# Editing an antibody Fv against FliW

The target is the flagellar assembly factor FliW from unclassified Fusibacter.

Target sequence: MMETQIIGVGKVEYQEENILHFTNGMYGFENLTRYIFVAAAEPEFPFFYLKSLERDDLQFIVTNPFLFVDKYDFELADAVVEALKIKEVSDVSVYNLVVLLDDVAKTTINLKAPIIVNHKSMLASQVILKEEYAFKHQLFVNQGDEDA

Starting binder, HC then LC, each chain numbered sequentially: VH: DVQLQESGPSLVKPSQTLSLTCSVTGDFIGNNEISWIRKFPGNRLEYMGYVLEVNVISYNPSLKSRISITRDTSKNQYYLDLNSVTTEDTATYYCANLGGRYWGQGTLVTVSA VL: DIVLTQSPATLSVTPGNSVSLSCRASQSVGGFHHWYQQKSHESPRLLIKATGGRASGIPSRFSGSGSGTDFTLSINSVETEDFGMYFCQQFMIDRWTFGGGTKLEIK

Predicted starting complex, target first:
Amino acid sequence: MMETQIIGVGKVEYQEENILHFTNGMYGFENLTRYIFVAAAEPEFPFFYLKSLERDDLQFIVTNPFLFVDKYDFELADAVVEALKIKEVSDVSVYNLVVLLDDVAKTTINLKAPIIVNHKSMLASQVILKEEYAFKHQLFVNQGDEDA
Amino acid sequence: DVQLQESGPSLVKPSQTLSLTCSVTGDFIGNNEISWIRKFPGNRLEYMGYVLEVNVISYNPSLKSRISITRDTSKNQYYLDLNSVTTEDTATYYCANLGGRYWGQGTLVTVSA
Amino acid sequence: DIVLTQSPATLSVTPGNSVSLSCRASQSVGGFHHWYQQKSHESPRLLIKATGGRASGIPSRFSGSGSGTDFTLSINSVETEDFGMYFCQQFMIDRWTFGGGTKLEIK
């Protein structure tokens, strides 16, 4: 059983099979390849930490975009499919960076650059989509329709 | 398109384990997380729990001593086990993806002696 | 637990008229709030995601609004196919909860 420190949470234990291996590191941190997902222990928000195992001061807030956005369709480049060893669509999990602001209502999600995970191989990559999605899409809207 | 379907027994005796399967068919990116929800007589919905591919499991605390949600990714199947059932567990059981867009048809499970 | 209280319990409306359904949370859920429709003998159907995001395929006469503790589902010019149960859901706190429902019925 291995352990690491999560800023805002404390010590977290993890197992070898929980480690994500990035074939392309996160933008701006391309040399860091080993990460884990950590759910907040308290409170249990639908956000997760993506914690670098190689830098104690580096973590990201991520979420499952389908909790917030109903239509999020895109194609993965063949190079990404090959690098992540994706054999079928059901291998793929999608997570997106969230920027949490002081005003929670203004929280944004990066729909343009999702993190693609092959959950069977635990290989991952952050990719920039060809499709017209926003880097700073607002999570919460009033009136319905603007985020579809 | 994605289709979800629940299967399992429609009648379970008190004190037994209720076991259901959710079968997922169709192709879509990023909708591999399945949750279980039940609807009691009288139209009350109760969220039961979910499992993520990255091994995060969340159970409704009121059920956590009796519930198990598991999956077989090679079969695209998700399983619900609810131990030590009583007549109060009589409900229609649904599986749904975590975002709520896709739901199974639901299966009525009656707990009766 | 976060309790979601829906009002009214039953709402009778003549087709063509507009209605608003209320969902009040016992504590703030931010924008982590969904609306579902469920007709007799059917599965729930997602209407509104994350406060006001209309789900794919949902007619524009449905809209959601609110924040914190107070959420509203509006249906402009109700059609006969809209009659049924409506449920709200919070997904902020791990024990995700549903409201008790509002029955929309023909007047």
């Amino acid at each position: 059983m291995m352990e690491t420190q999560i800023i805002g949470v404390g010590k977290v234990e993890y197992q070898e099979e929980n480690i994500l291996h990035f074939t392309n590191g996160m933008y701006g941190f391309e040399n860091l390849t080993r990460y884990i997902f950590v759910a907040a222990a308290e409170p249990e928000f639908p956000f997760f930490y993506l914690k670098s195992l190689e830098r104690d001061d580096l973590q990201f807030i991520v979420t499952n975009p389908f909790l917030f956005v109903d239509k999020y369709d895109f194609e993965l480049a063949d190079a990404v499919v090959e690098a992540l060893k994706i054999k079928e669509v059901s291998d793929v999990s999608v997570y997106n960076l969230v920027v949490l602001l002081d005003d929670v209502a203004k929280t944004t999600i990066n729909l343009k650059a999702p993190i693609i995970v092959n959950h069977k191989s635990m290989l991952a990559s952050q990719v920039i989509l060809k499709e017209e999605y926003a880097f700073k899409h607002q999570l919460f809207v009033n009136q319905g329709d603007e985020d579809a | 398109d994605v289709q979800l379907q629940e299967s399992g027994p429609s009648l379970v005796k008190p004190s037994q384990t209720l076991s259901l399967t959710c079968s997922v068919t169709g192709d879509f990116i990023g909708n591999n997380e399945i949750s279980w929800i039940r609807k009691f007589p009288g139209n009350r919905l109760e969220y039961m729990g979910y499992v993520l591919e990255v091994n995060v499991i969340s159970y409704n605390p009121s059920l956590k001593s009796r519930i198990s949600i598991t999956r077989d990714t090679s079969k695209n199947q998700y399983y619900l086990d609810l131990n030590s059932v009583t007549t109060e567990d009589t409900a229609t059981y649904y599986c749904a993806n975590l975002g709520g867009r896709y739901w199974g048809q639901g299966t009525l499970v009656t707990v009766s002696a | 637990d976060i309790v979601l209280t829906q009002s009214p319990a039953t709402l009778s409306v003549t087709p063509g008229n507009s209605v608003s359904l209320s969902c009040r949370a016992s504590q703030s859920v931010g924008g982590f709030h969904h609306w579902y429709q469920q007709k007799s003998h059917e599965s729930p159907r997602l209407l509104i995601k994350a406060t006001g995001g209309r789900a794919s395929g949902i007619p524009s006469r449905f809209s959601g609004s609110g924040s914190g503790t107070d959420f509203t589902l509006s249906i402009n010019s109700v059609e006969t196919e809209d009659f049924g149960m409506y449920f709200c859901q919070q997904f902020m706190i791990d024990r995700w909860t549903f409201g008790g429902g509002t029955k929309l019925e023909i007047k």

Every structure here is a computed model, and every verdict on binding is read from the interface of such a model; nothing was measured.

## LC A55V/F91W

We began with two light-chain edits to the starting design. LC F91, in CDR-L3, lay against P46, L67 and F68 of the target. LC A55, in CDR-L2, only grazed the target's D70.

Given LC A55V/F91W, the model would expect binding that is unaltered, so the starting design remained the running best. The new W91 rested on target F45 and L67, while V55 still just grazed D70. Elsewhere, HC R101 lost its salt bridge with D70, and HC Y50 and HC L98 gained contact with F45. Tryptophan is aromatic and largely nonpolar, like phenylalanine, which probably let it serve at this greasy patch.

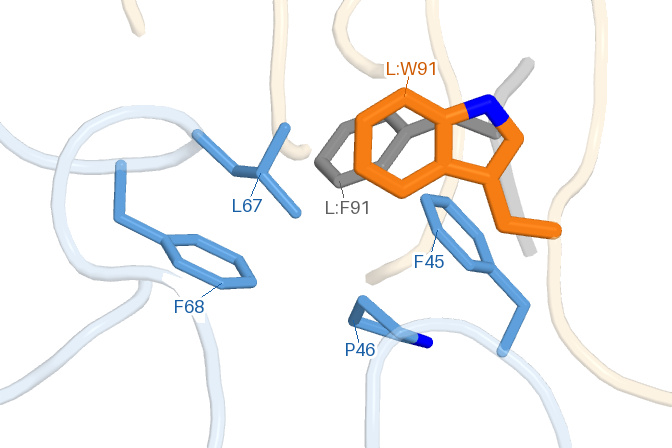
LC F91W, with the old side chain in gray, the new one in orange and target residues F45, P46, L67 and F68 in blue. Throughout, dashed lines are the polar contacts of just the one model drawn; the description keeps to bonds found in a majority of the models.

## HC G99F/LC G52Q

The next design put a large aromatic into CDR-H3 and a longer polar residue into CDR-L2. HC G99 had grazed target F66 and L67. LC G52 had shared backbone hydrogen bonds with the target's V141 and G144.

In the HC G99F/LC G52Q variant, recognition of the target was predicted to be poorer, and the edits were dropped. F99 did gain contact with F66 and L67, but Q52 lost the backbone bonds and rested on N142 instead. HC I29 also came away from F74, and LC K49 from L67. The new aromatic contact apparently did not pay for what was lost around it, though the pair can't tell us which edit did the harm.

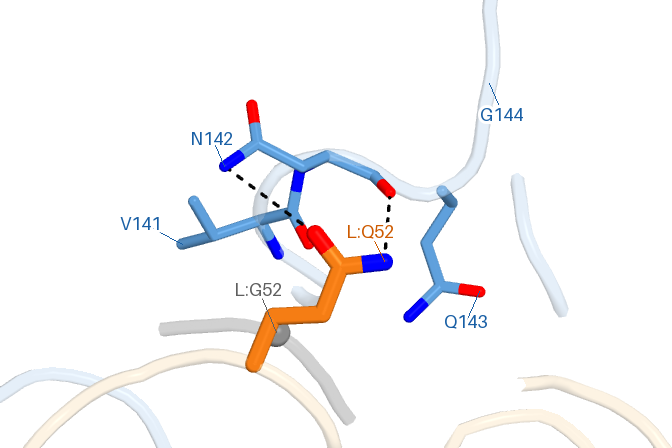
LC G52Q, shown with target residues V141, N142, Q143 and G144.

## LC G31I/I93F

Still working from the starting design, this one enlarged two light-chain residues. LC G31, in CDR-L1, grazed target F140, and LC I93, in CDR-L3, grazed target E44.

With LC G31I/I93F, the binder is expected to bind less tightly, so the running best did not change. I31 now rested on F140, and F93 merely brushed F45. Meanwhile HC L98 lost L67, LC A50 lost F140, and LC G52 lost its backbone bond with V141. The added bulk may have displaced neighbours that were already well placed, but the contacts don't say which edit was responsible.

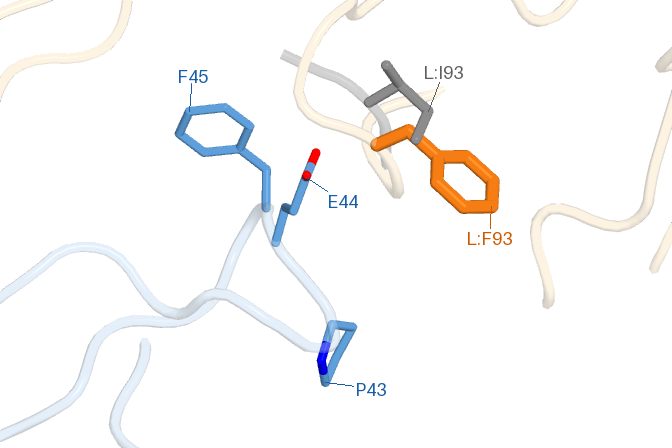
LC I93F, shown with target residues P43, E44 and F45.

## HC N32R/LC G52D

Here HC N32, in CDR-H1, used its side chain to hydrogen bond to the backbone of the target's S90. LC G52 came up again, with its backbone bonds to V141 and G144.

For binding to the target, HC N32R/LC G52D is predicted to be neutral, and the starting design stayed in front. R32 kept contact with S90 but no longer made the hydrogen bond. D52 lost both backbone bonds and only skimmed F140. HC D27 and HC I29 also lost their contacts with V89 and F74. These losses would suggest a weaker design, so the contacts alone don't explain the result.

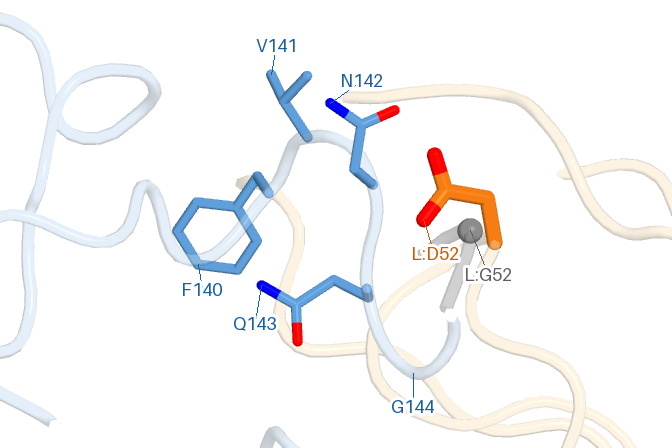
LC G52D, shown with target residues F140, V141, N142, Q143 and G144.

## HC D27P/LC T51R

HC D27, at the start of CDR-H1, sat against target V89. LC T51, in CDR-L2, grazed F140, V141 and N142.

Given HC D27P/LC T51R, the model would expect binding that is unaltered, and neither edit was carried forward. The binder settled in a somewhat different position. P27 had no lasting contact, but its neighbour HC F28 took over at V89. R51 lay on F140 and its side chain hydrogen bonded to that residue's backbone. A nonpolar phenylalanine suits V89, so F28 may have covered for the lost aspartate.

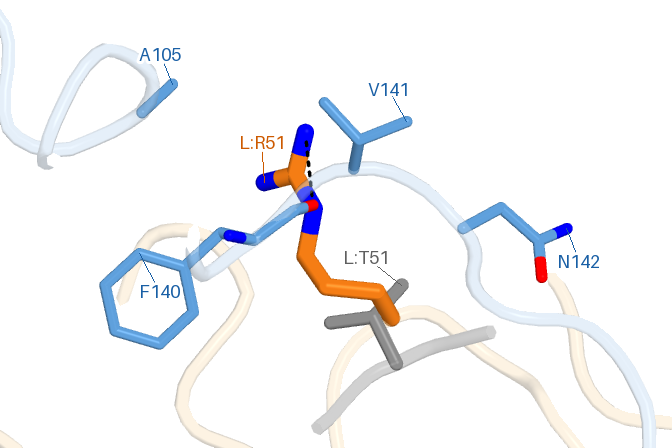
LC T51R, shown with target residues A105, F140, V141 and N142.

## HC L52G/LC A55S

HC L52, in CDR-H2, rested on target F48. LC A55, beside D70, was edited again, this time to a small polar residue.

In the HC L52G/LC A55S variant, recognition of the target was predicted to be intact, and the running best held. G52 made no lasting contact, as expected once the side chain was gone. S55 formed a hydrogen bond with D70, and LC S56 gained one too. Serine's polarity suits an acidic partner, which might have offset the lost leucine contact.

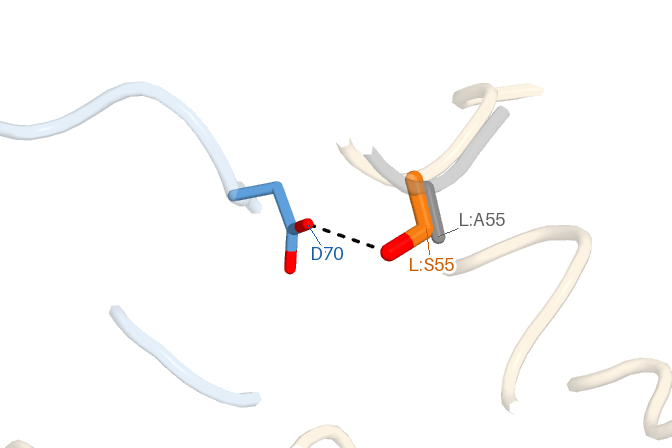
LC A55S, shown with target residue D70.

## HC N55T/L98P

Both edits were in the heavy chain. HC N55, in CDR-H2, grazed the target's N18. HC L98, in CDR-H3, lay against target L67.

With HC N55T/L98P, the binder is expected to bind less tightly, so the starting design was kept. P98 only skimmed L67, and T55 skimmed F37. LC K49 also left L67, and LC A50 left F68. Proline is smaller than leucine and probably covered less of the nonpolar L67, although N55T was never tested apart from it.

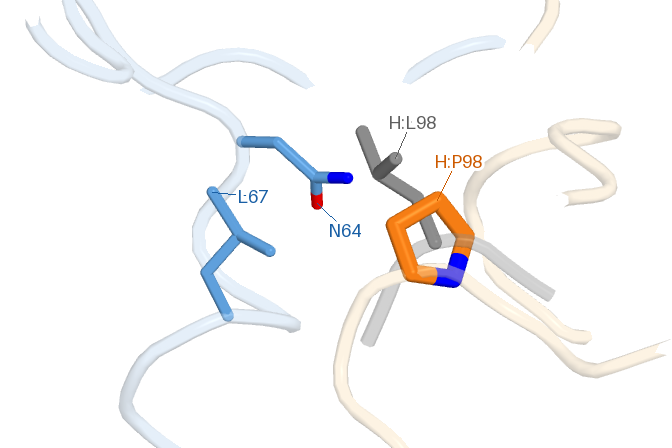
HC L98P, shown with target residues N64 and L67.

## HC V54Y/LC K49W

These edits touched two busy positions. HC V54, in CDR-H2, rested on target F37 and Y95. LC K49, a framework residue, lay against L67, F68 and V69, hydrogen bonded to the backbone of F66, and formed a salt bridge with D70.

For binding to the target, HC V54Y/LC K49W is predicted to be strongly detrimental, and the running best was unchanged. The model could not settle on a placement for this binder, so there are no new contacts worth reading. One likely cost is charge, because tryptophan cannot replace lysine's salt bridge with D70. The share owed to V54Y remains unknown.

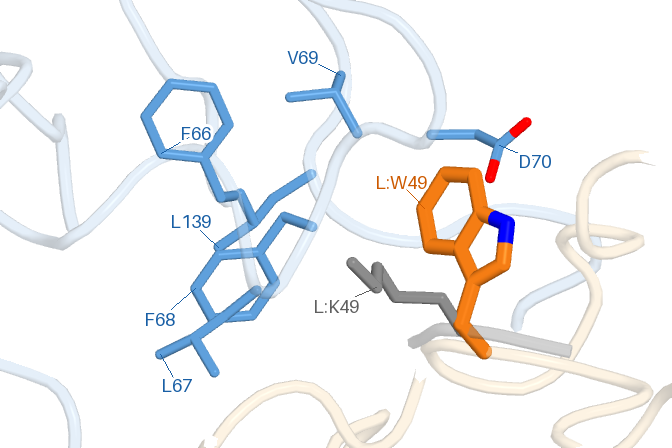
LC K49W, shown with target residues F66, L67, F68, V69, D70 and L139.

## LC G53S/R54Y

Two neighbours in CDR-L2 changed together. LC G53 grazed target V141 and G144, and LC R54 grazed Q143 and G144.

Given LC G53S/R54Y, the model would expect binding that is unaltered, so we stayed with the starting design. S53 brushed F68 and V141, and Y54 brushed D70. LC M92 gained a backbone hydrogen bond with F45, while LC D94 moved off E44. Both edited residues had only light contact before and after, which may be why so little changed.

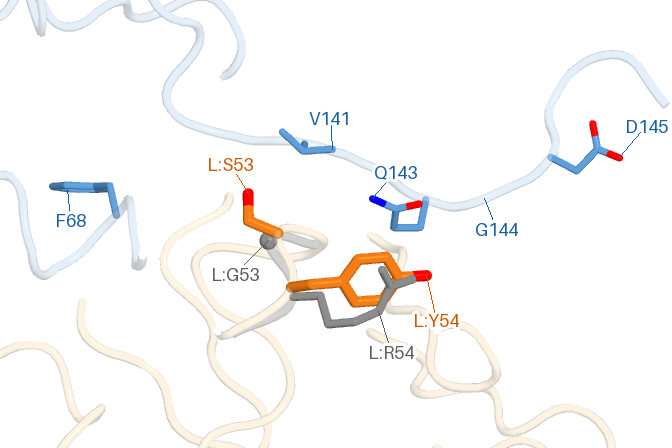
LC G53S/R54Y, shown with target residues F68, V141, Q143, G144 and D145.

## HC F28T/LC F32L

HC F28, in CDR-H1, grazed target V89. LC F32, in CDR-L1, sat among P46, F47, F68 and F140.

In the HC F28T/LC F32L variant, recognition of the target was predicted to be intact, and the running best stood. L32 kept P46, F68 and F140, losing only F47, and T28 still grazed V89. HC L98 lost L67, but LC W96 gained it. Leucine is nonpolar too, so it could plausibly stand in for phenylalanine in this greasy setting.

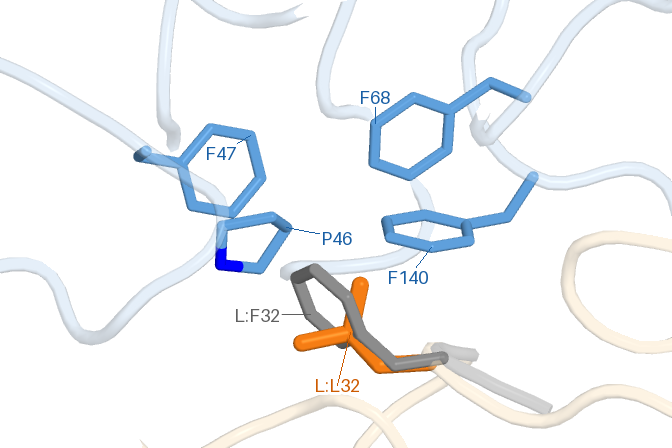
LC F32L, shown with target residues P46, F47, F68 and F140.

## HC G99L/LC G52A

This design returned to an earlier pair of positions. HC G99 was grazing F66 and L67, and LC G52 was making its backbone bonds with V141 and G144.

With HC G99L/LC G52A, the binder is expected to bind just as tightly, so the starting design was still the one to beat. L99 rested on F45 and L67. A52 lost the backbone bonds and grazed N142, and LC S63, G64 and G66 lost contacts nearby. New nonpolar contact from leucine may have balanced those losses.

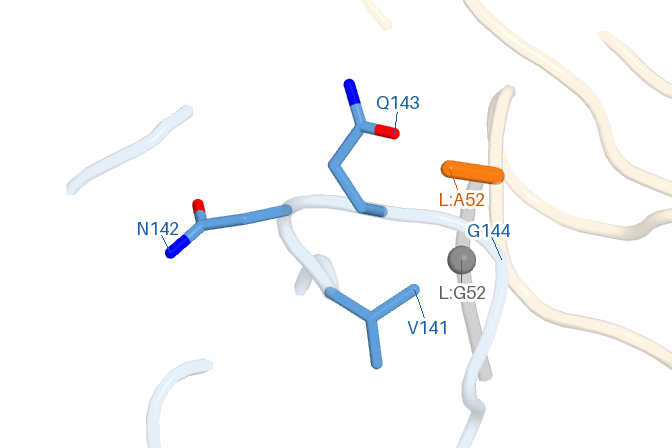
LC G52A, shown with target residues V141, N142, Q143 and G144.

## HC G30N/LC D94I

HC G30, in CDR-H1, grazed target F66, V92, S93 and V94. LC D94, in CDR-L3, shared a backbone hydrogen bond with E44, but its negative charge sat close to that residue's own.

For binding to the target, HC G30N/LC D94I is predicted to be beneficial, and the pair became the running best. N30 lay against F66 and S93, made a backbone-to-backbone hydrogen bond with V92, and used its side chain to bond to the backbone of V94. I94 gave up E44 and rested on P43. Asparagine added a polar side chain where glycine had none, and isoleucine removed a charge clash; either or both could have helped.

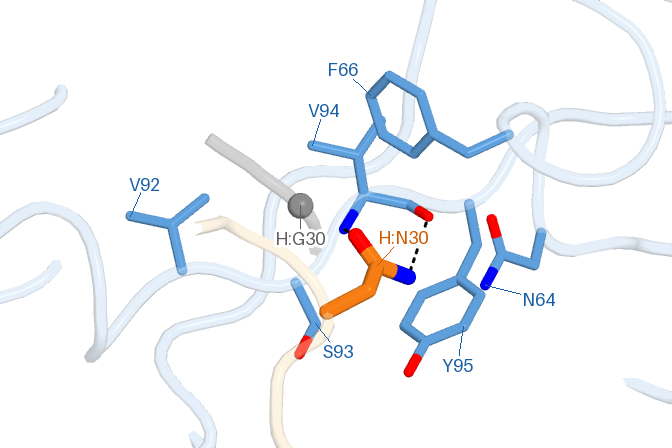
HC G30N, shown with target residues N64, F66, V92, S93, V94 and Y95.

## LC F32W/A55L

We now built on the design carrying N30 and I94. There, LC F32 touched F45, P46, F47, F68, V104 and F140 of the target, while LC A55 grazed D70.

Given LC F32W/A55L, the model would expect binding that is diminished, so both edits were left behind. W32 kept all the contacts of F32, and L55 now pressed on D70. However, LC K49 lost its salt bridge with D70, and LC A50 lost F68. A nonpolar leucine is a poor match for an acidic residue, which may have contributed, though W32 can't be cleared.

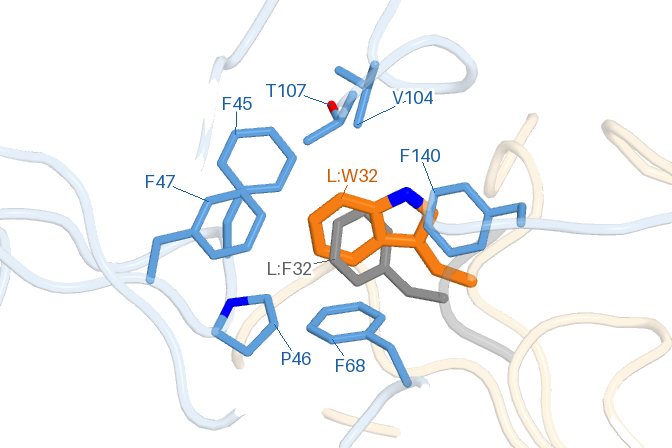
LC F32W, shown with target residues F45, P46, F47, F68, V104, T107 and F140.

## HC I29L/LC G31L

The running best still carried N30 and I94. Its HC I29, in CDR-H1, rested on target F66 and V92, and its LC G31 grazed F140.

In the HC I29L/LC G31L variant, recognition of the target was predicted to be better, and these edits joined the running best. The binder shifted on the target. L29 now touched F66, D73 and F74, and L31 rested on V104, A105 and F140. HC N32 gained hydrogen bonds to the backbone of S90 and V92, while HC N30 lost its backbone bond with V92. L31 probably helped by adding nonpolar surface where glycine offered little, but the two edits were not separated.

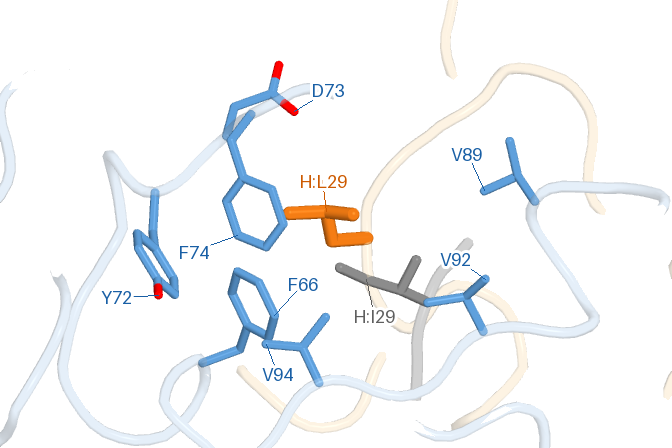
HC I29L, shown with target residues F66, Y72, D73, F74, V89, V92 and V94.

## The final design

The last design was the overall best, with HC I29L/G30N and LC G31L/D94I. It is predicted to bind far better than the start.

Final binder, HC then LC: VH: DVQLQESGPSLVKPSQTLSLTCSVTGDFLNNNEISWIRKFPGNRLEYMGYVLEVNVISYNPSLKSRISITRDTSKNQYYLDLNSVTTEDTATYYCANLGGRYWGQGTLVTVSA VL: DIVLTQSPATLSVTPGNSVSLSCRASQSVGLFHHWYQQKSHESPRLLIKATGGRASGIPSRFSGSGSGTDFTLSINSVETEDFGMYFCQQFMIIRWTFGGGTKLEIK

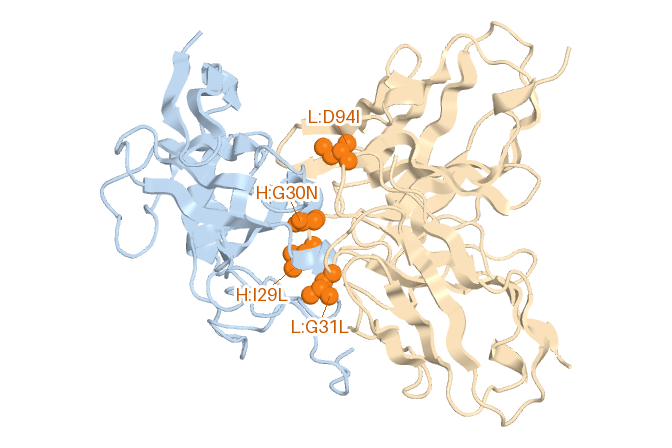
The whole final complex, with the target in pale blue, the binder in pale orange and the side chains that differ from the start as orange spheres.

## What FliW wants from a binder

The predictions favor a CDR-H1 that mixes nonpolar and polar side chains: leucine at HC 29 against F66 and F74, then asparagine at HC 30 and 32 to hydrogen bond along S90 to V94. HC N32R was tolerated in the starting design, so that asparagine is not a strict need.

On the light chain, they favor nonpolar residues facing F140 and its neighbours. Leucine at LC 31 came with a gain, whereas isoleucine there, paired with I93F, came with a loss. Phenylalanine or leucine served at LC 32; tryptophan appeared only in a weaker pair. At LC 94, a nonpolar residue looks safer than an acid beside E44.

D70 calls for positive charge. Keeping LC K49 seems wise, since replacing it came with the largest predicted loss, albeit alongside V54Y. Next door, LC 55 accepted small residues, while leucine came with a loss.

Finally, be wary of proline at HC 98 and phenylalanine at HC 99, each seen only in a weaker pair. LC G52's backbone bonds seem dispensable, as two designs lost them with no predicted penalty.